The target is an ANR family transcriptional regulator from Pasteurellaceae, or possibly one domain of it. Its site is a mostly helical surface where aromatic side chains lie among charged ones, many of them arginines.

Target sequence: MCKGRKMEMNYKELSGLAREVERAGDLSYAASVWHKAAGKAKKEANKQWAVRRAAFCERWCGRIEKEKNNDGAVVTTR

Starting binder sequence: MEEALREFVRDAEVVLLSVAGPSPEVRNAAERSIRRLRRALREIEGAGLSTRTALERLLRVQLRLMDKFQERFEREIIQ

Predicted structure:
């Protein structure tokens, strides 16, 4: 296991990282990690999951960013 | 503003149903997640939040539901 780390991360490692990045709120980075996970998936179900999560993250990353710009900045303490 | 929130929920629903496939257990889990997400949508729509704040809150709910769904999905599909 550890001896293969110099090669590249596997599906399990990449999908786990993508989940953590999503939790941190960085959908753009999460989408790129999900795309990498899809490329490593050997089972079709895992590949489809990663592909659809990546597309969802990409779609809503741009949409939420647009809404933040349109709403403007909140100037108060909150 | 309501349109963006409902679009978000429809996209999440499509993702969940698209991977549920033929497994009744995975499909039931997907439907439960969808019902919970729709309930959260109604509560968030009634809260008087800005569209940005409402979307961010809805995204957090969706992520929690996706984590629970993914645990069941992996148990049923990964062999």

The 79-residue minibinder meets the target mainly through helices 1 and 3. All structures and binding effects here are model predictions, so experiments might show something different. Each design makes a replacement in the baseline, the best binder so far, beginning with the starting sequence.

## Design 1: I77M

Binder I77, in the C-terminal loop, rests against target A45. If I77M is introduced, does predicted binding go down?

No, it holds steady. Methionine trades that contact for a backbone hydrogen bond with target K43, apparently an even exchange. The baseline stays.

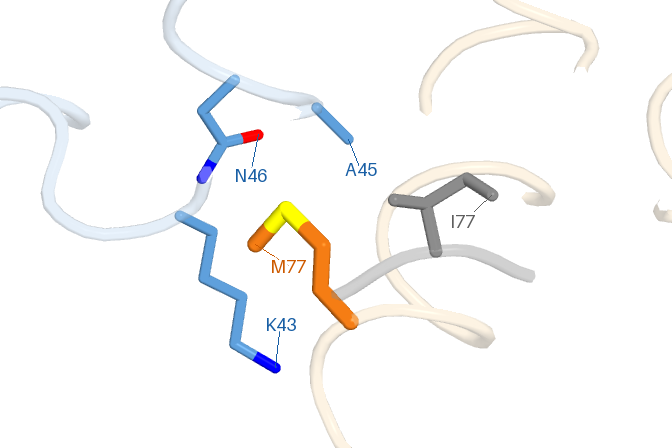
I77M is shown with the old side chain in gray, the new one in orange, and target K43, A45 and N46 in blue. Only one of the repeated predictions is pictured each time, with dashes for its possible hydrogen bonds; only those that persist from model to model count as bonds in the text.

## Design 2: E7G

Binder E7, in helix 1, forms salt bridges with target R59 and R63 and touches W60. How does binding shift, if at all, with E7G?

It is not predicted to shift. Glycine only grazes target W60, which suggests that these salt bridges add little net benefit.

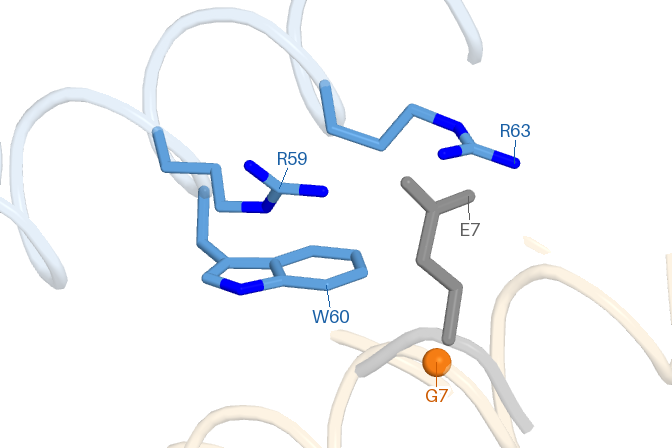
E7G is shown with target R59, W60 and R63.

## Design 3: E7D

The baseline still has E7 against target R59, W60 and R63. Does E7D damage the interface?

No, predicted binding holds. The shorter aspartate keeps target W60 and the R63 salt bridge but loses R59, while binder R52 leaves target D71. As with glycine, the position appears tolerant.

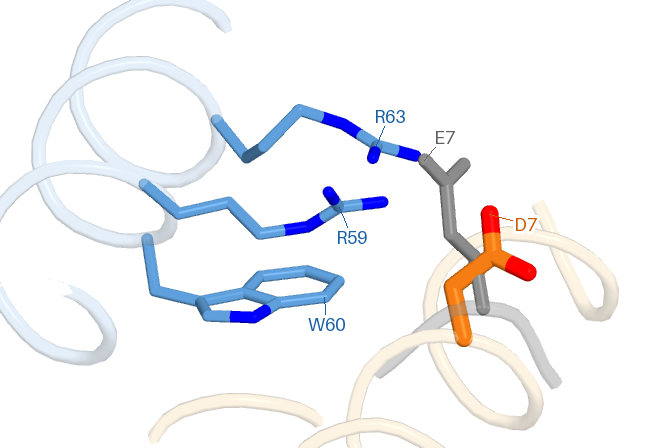
E7D appears beside target R59, W60 and R63.

## Design 4: L55E

Binder L55, in helix 3, lies against target W60, I64 and E67. What does L55E do to affinity?

It leaves computed affinity about the same. Glutamate sits near the like charge of target E67, binder T51 and R52 both lose that residue, and binder R52 also loses target K68. The contacts do not explain why this is tolerated. Leucine stays.

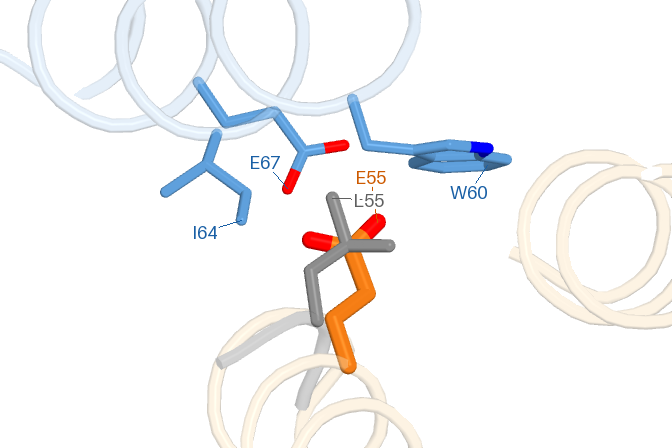
L55E is drawn with target W60, I64 and E67.

## Design 5: F73L

Binder F73, late in helix 3, touches target A45 and W49. Is F73L positive, negative or null for affinity?

Null, by prediction. Leucine keeps target W49 but not A45, and binder A12 loses target F56. A smaller hydrophobic side chain seems sufficient, though it is not carried forward.

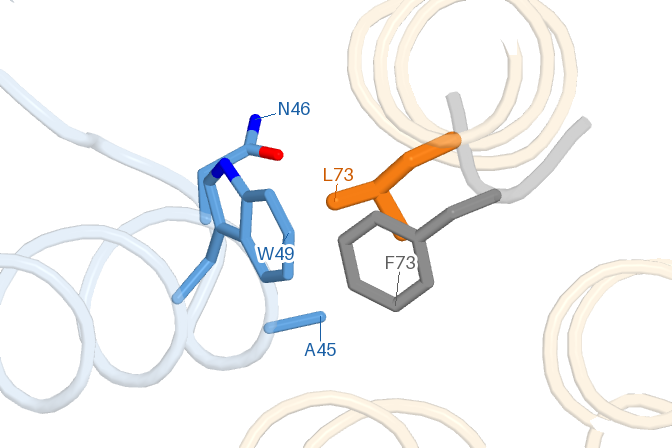
F73L is shown with target A45, N46 and W49.

## Design 6: A4S

Binder A4, early in helix 1, only brushes target W60 and R63. With A4S, does binding go down?

No, it is predicted to hold steady. Serine hydrogen-bonds to target E67, while binder R52 loses target E67 and binder M66 loses target R53. The gain and losses may cancel.

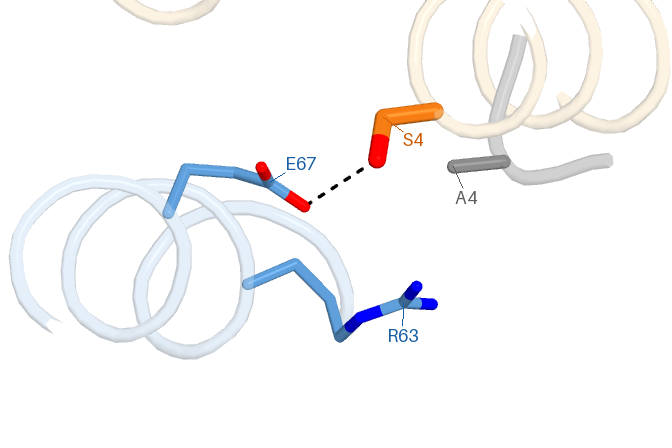
A4S appears with target R63 and E67.

## Design 7: E74D

Binder E74, in helix 3, forms a salt bridge with target R19. How, if at all, does binding shift with E74D?

Modelled binding stays level. Aspartate scarcely reaches target R19, so this bridge is probably dispensable. The starting sequence remains the baseline.

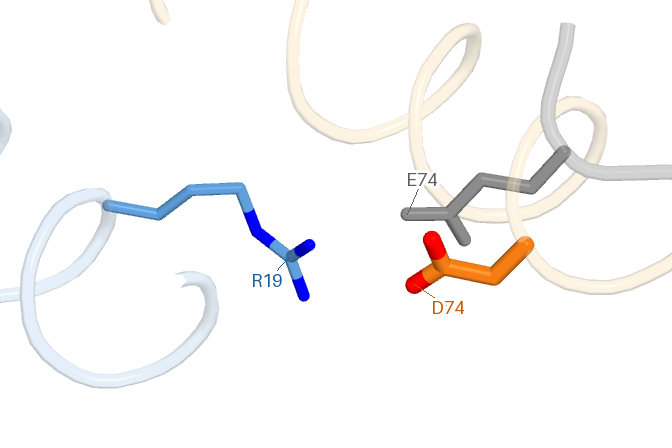
E74D is drawn beside target R19.

## Design 8: Q62I

Binder Q62, in helix 3, sits against target F56. Does Q62I damage the interface?

No, predicted binding benefits greatly, and Q62I enters the baseline. Isoleucine still meets target F56, now joined by binder M66. Binder D67 reaches target R19 and nears the like-charged E22, while binder I77 loses target A45. A branched hydrocarbon probably suits the aromatic ring better than a polar amide, which is costly to shield from water.

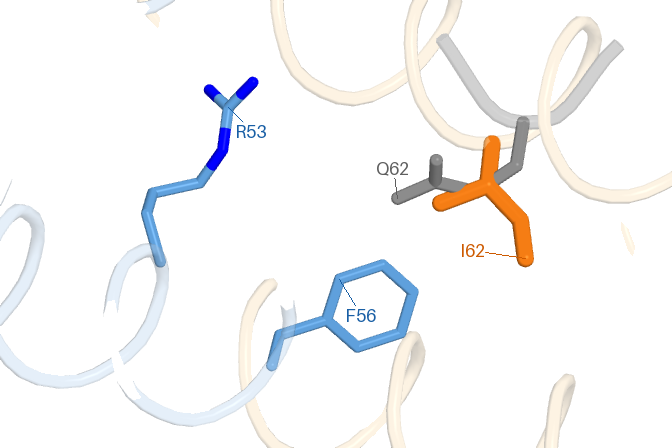
Q62I is shown with target R53 and F56.

## Design 9: R52A

Binder R52, near the start of helix 3, contacts target E67 and K68. What does R52A do to affinity?

It raises predicted affinity and is carried forward. Alanine touches target E67, K68 and D71, binder S50 gains a hydrogen bond to target D71, and binder E56 reaches target K68. Removing a bulky positive group beside a lysine may let this end of the helix settle more snugly.

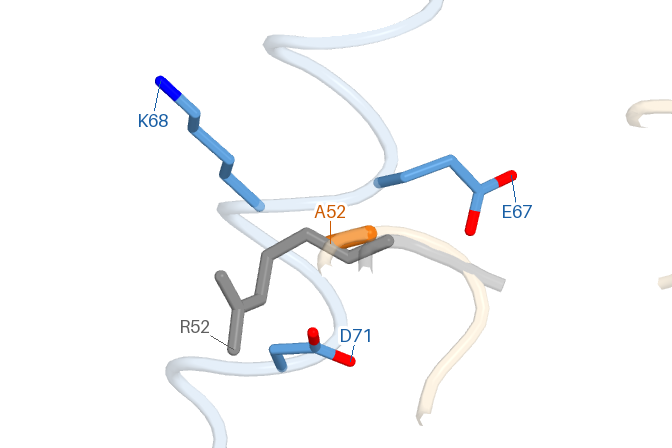
R52A appears with target E67, K68 and D71.

## Design 10: T53E

Binder T53, in helix 3, makes only glancing contact with target D71. Does T53E rate as positive, negative or null for affinity?

Null, as computed. Glutamate also just skims target D71, probably too loosely for its charge to matter.

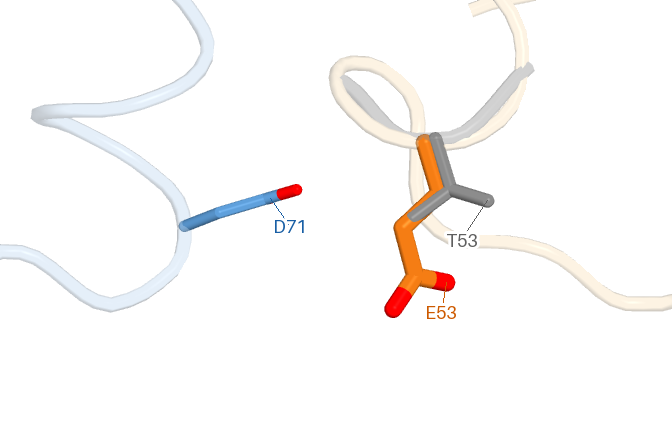
T53E is drawn with target D71.

## Design 11: F8M

Binder F8, in helix 1, nestles against target F56, W60 and I64. If F8M is introduced, does binding drop?

No, it holds steady in the prediction. Methionine keeps target F56 and W60. Binder A12 and V15 lose target F56, but binder L59 gains target F56 and I64, which may compensate. Phenylalanine stays.

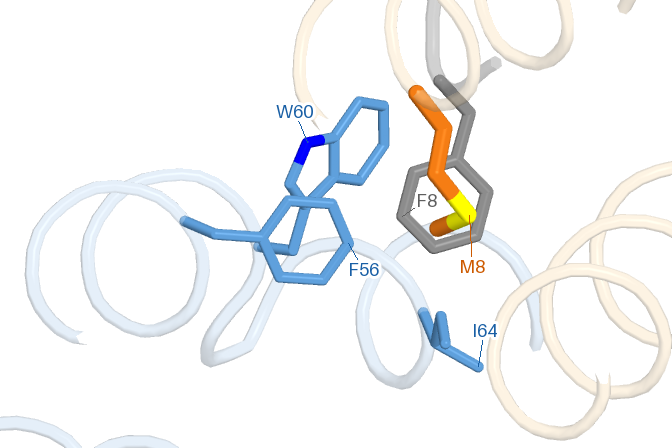
F8M is shown with target F56, W60 and I64.

## Design 12: D11Y

Binder D11, in helix 1, touches target F56, forms a salt bridge with R59 and hydrogen-bonds to W60. How does binding shift, if at all, with D11Y?

Predicted binding shifts sharply downward, so aspartate stays. Tyrosine contacts target A55, F56 and R59 but makes neither polar link. Binder E7 loses target W60, and binder A12 and V15 lose target F56, although binder F8 and L55 gain contacts. The lost links and the ring's bulk probably both contribute.

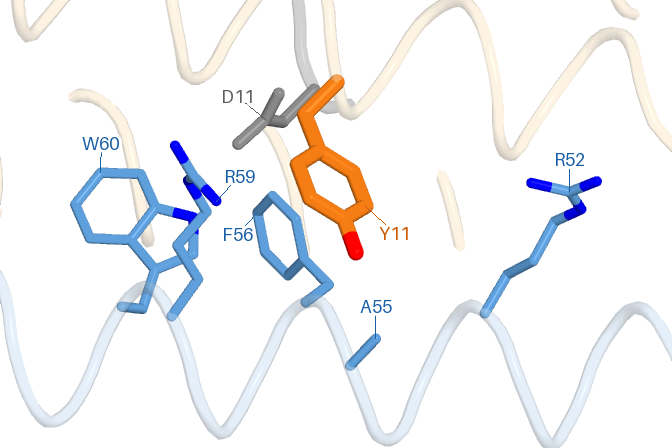
D11Y appears among target R52, A55, F56, R59 and W60.

## Design 13: R60I

Binder R60, in helix 3, hydrogen-bonds to the backbone of target R23. Does R60I harm the interface?

No, binding is expected to hold. Isoleucine has no lasting contact with the target, suggesting that the hydrogen bond is worth little.

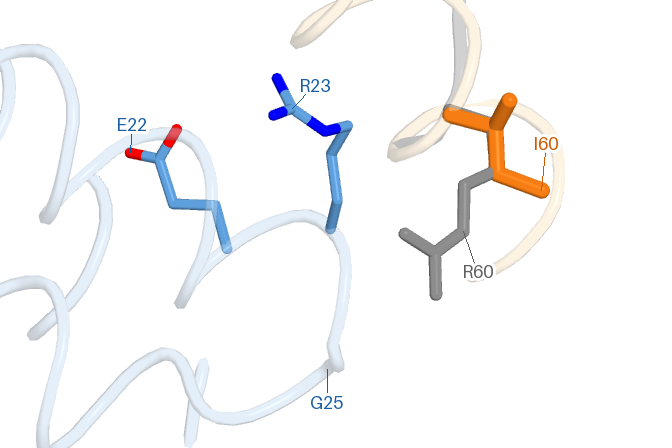
R60I is drawn with target E22, R23 and G25.

## Design 14: A4I

Binder A4 still lies at the edge of contact with target W60 and R63. What does A4I do to affinity?

It raises computed affinity and joins the baseline. Isoleucine fits against target W60, R63 and E67, and binder D11 adds packing with target W60. The larger nonpolar side chain probably fills space that alanine and serine leave open.

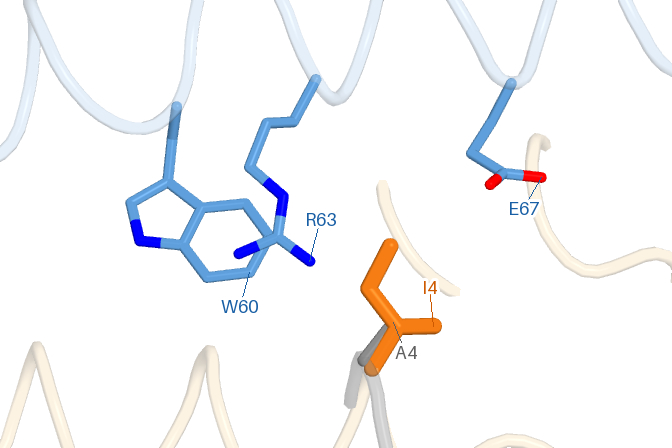
A4I is shown with target W60, R63 and E67.

## Design 15: F73L

In this baseline, binder F73 rests only on target W49. Is F73L positive, negative or null for affinity here?

Most likely null, according to the prediction. Leucine preserves the contact, again suggesting that an aromatic ring is optional. The baseline keeps F73.

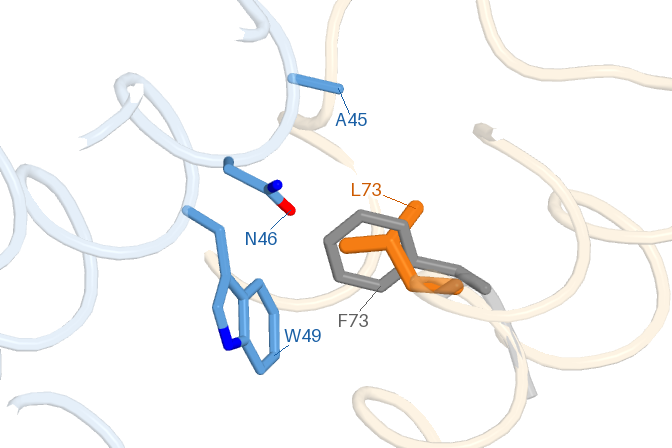
F73L appears beside target A45, N46 and W49.

## Design 16: L55A

Binder L55 now leans on target I64 and E67. With L55A, does binding go down?

Yes, predicted binding drops steeply, and leucine stays. Alanine hardly reaches target I64, although binder F8 and L59 pick up contact with it. Since glutamate is tolerated in an earlier baseline, side-chain size may matter more here than hydrophobicity alone.

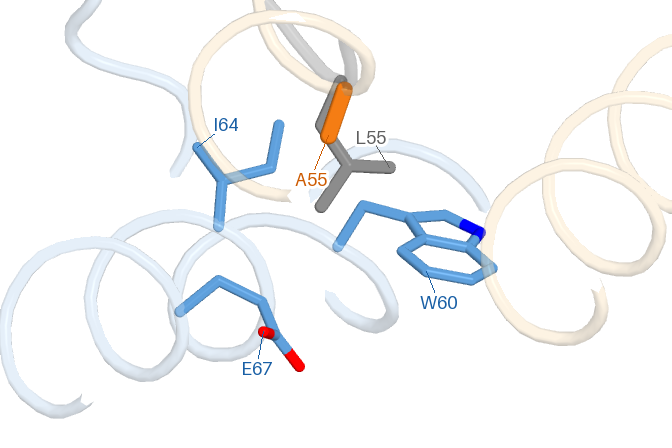
L55A is drawn with target W60, I64 and E67.

## Design 17: I78G

Binder I78, in the C-terminal loop, just grazes target K43. How, if at all, does I78G shift binding?

No real shift is predicted. Glycine has only faint contact with target K43 and N46, so this position probably contributes little.

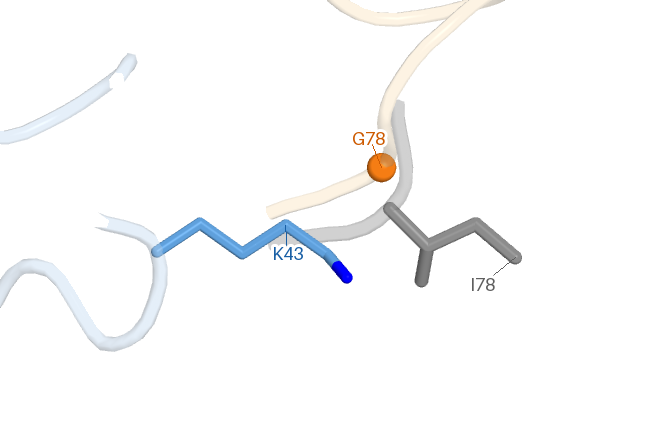
I78G is shown with target K43.

## Design 18: V15L

Binder V15, in helix 1, sits among target W49, R52 and F56. Does V15L damage the interface?

Yes, modelled binding suffers, so valine stays. Leucine keeps those partners and adds target R53. Binder S18 gains a hydrogen bond to target R52, while binder V19 loses target A45. The contacts alone do not explain the decline, though leucine may crowd a space suited to valine.

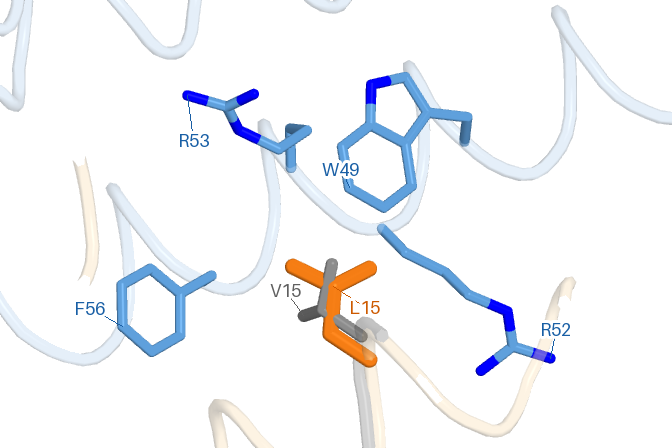
V15L appears with target W49, R52, R53 and F56.

## Design 19: L16M

Binder L16, in helix 1, lightly brushes target W49. What does L16M do to affinity?

It leaves predicted affinity essentially unchanged and is not kept. Methionine meets target W49 more fully, but binder V19 loses target A45, perhaps offsetting the gain.

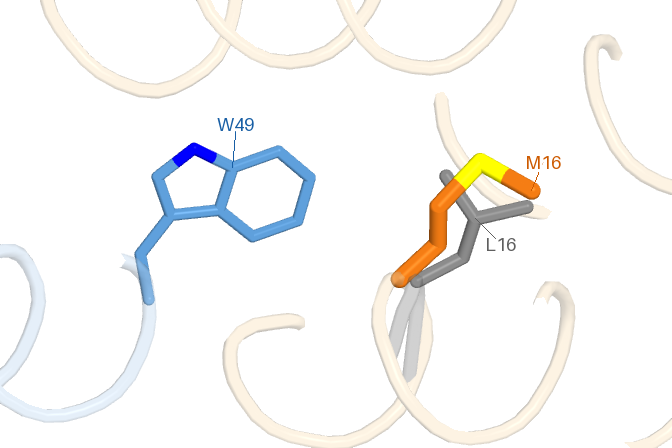
L16M is drawn beside target W49.

## The best design and what the target favors

The best design is A4I+R52A+Q62I. It is predicted to bind far better than the starting binder, with a confidently modelled interface.

Final sequence: MEEILREFVRDAEVVLLSVAGPSPEVRNAAERSIRRLRRALREIEGAGLSTATALERLLRVILRLMDKFQERFEREIIQ

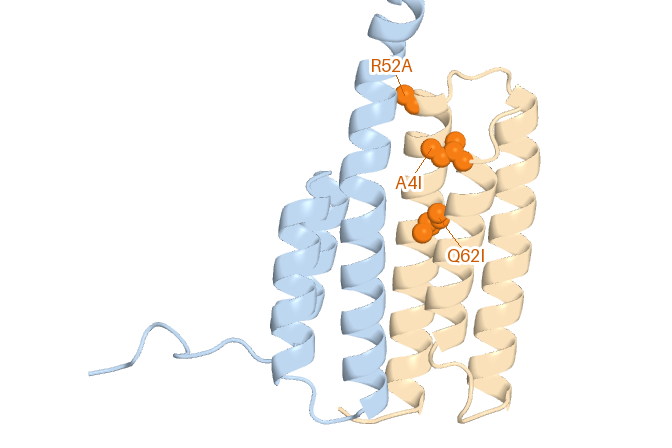
The whole final complex shows the target in pale blue, the binder in pale orange, and the side chains that differ from the start as orange spheres.

The predictions favor a largely hydrophobic binder face over target W49, F56, W60 and I64. Isoleucine suits binder position 62, against target F56, and position 4, beside target W60. Binder F8, A12, V15, M66, F69 and F73 cover more of the aromatic surface, with methionine tolerated at 8 and leucine at 73. Within this face, binder D11 is favored as a compact acidic partner for target R59 and W60. Near target E67 and K68, the predictions prefer a small alanine to arginine at binder position 52, while position 55 appears to need a longer side chain such as leucine.

The replacements tried at binder positions 7, 16, 53, 60, 74, 77 and 78 barely change predicted binding, even when a salt bridge or hydrogen bond disappears. The choices the predictions disfavor are a bulky tyrosine at 11, a cut back to alanine at 55, and an enlargement of valine to leucine at 15.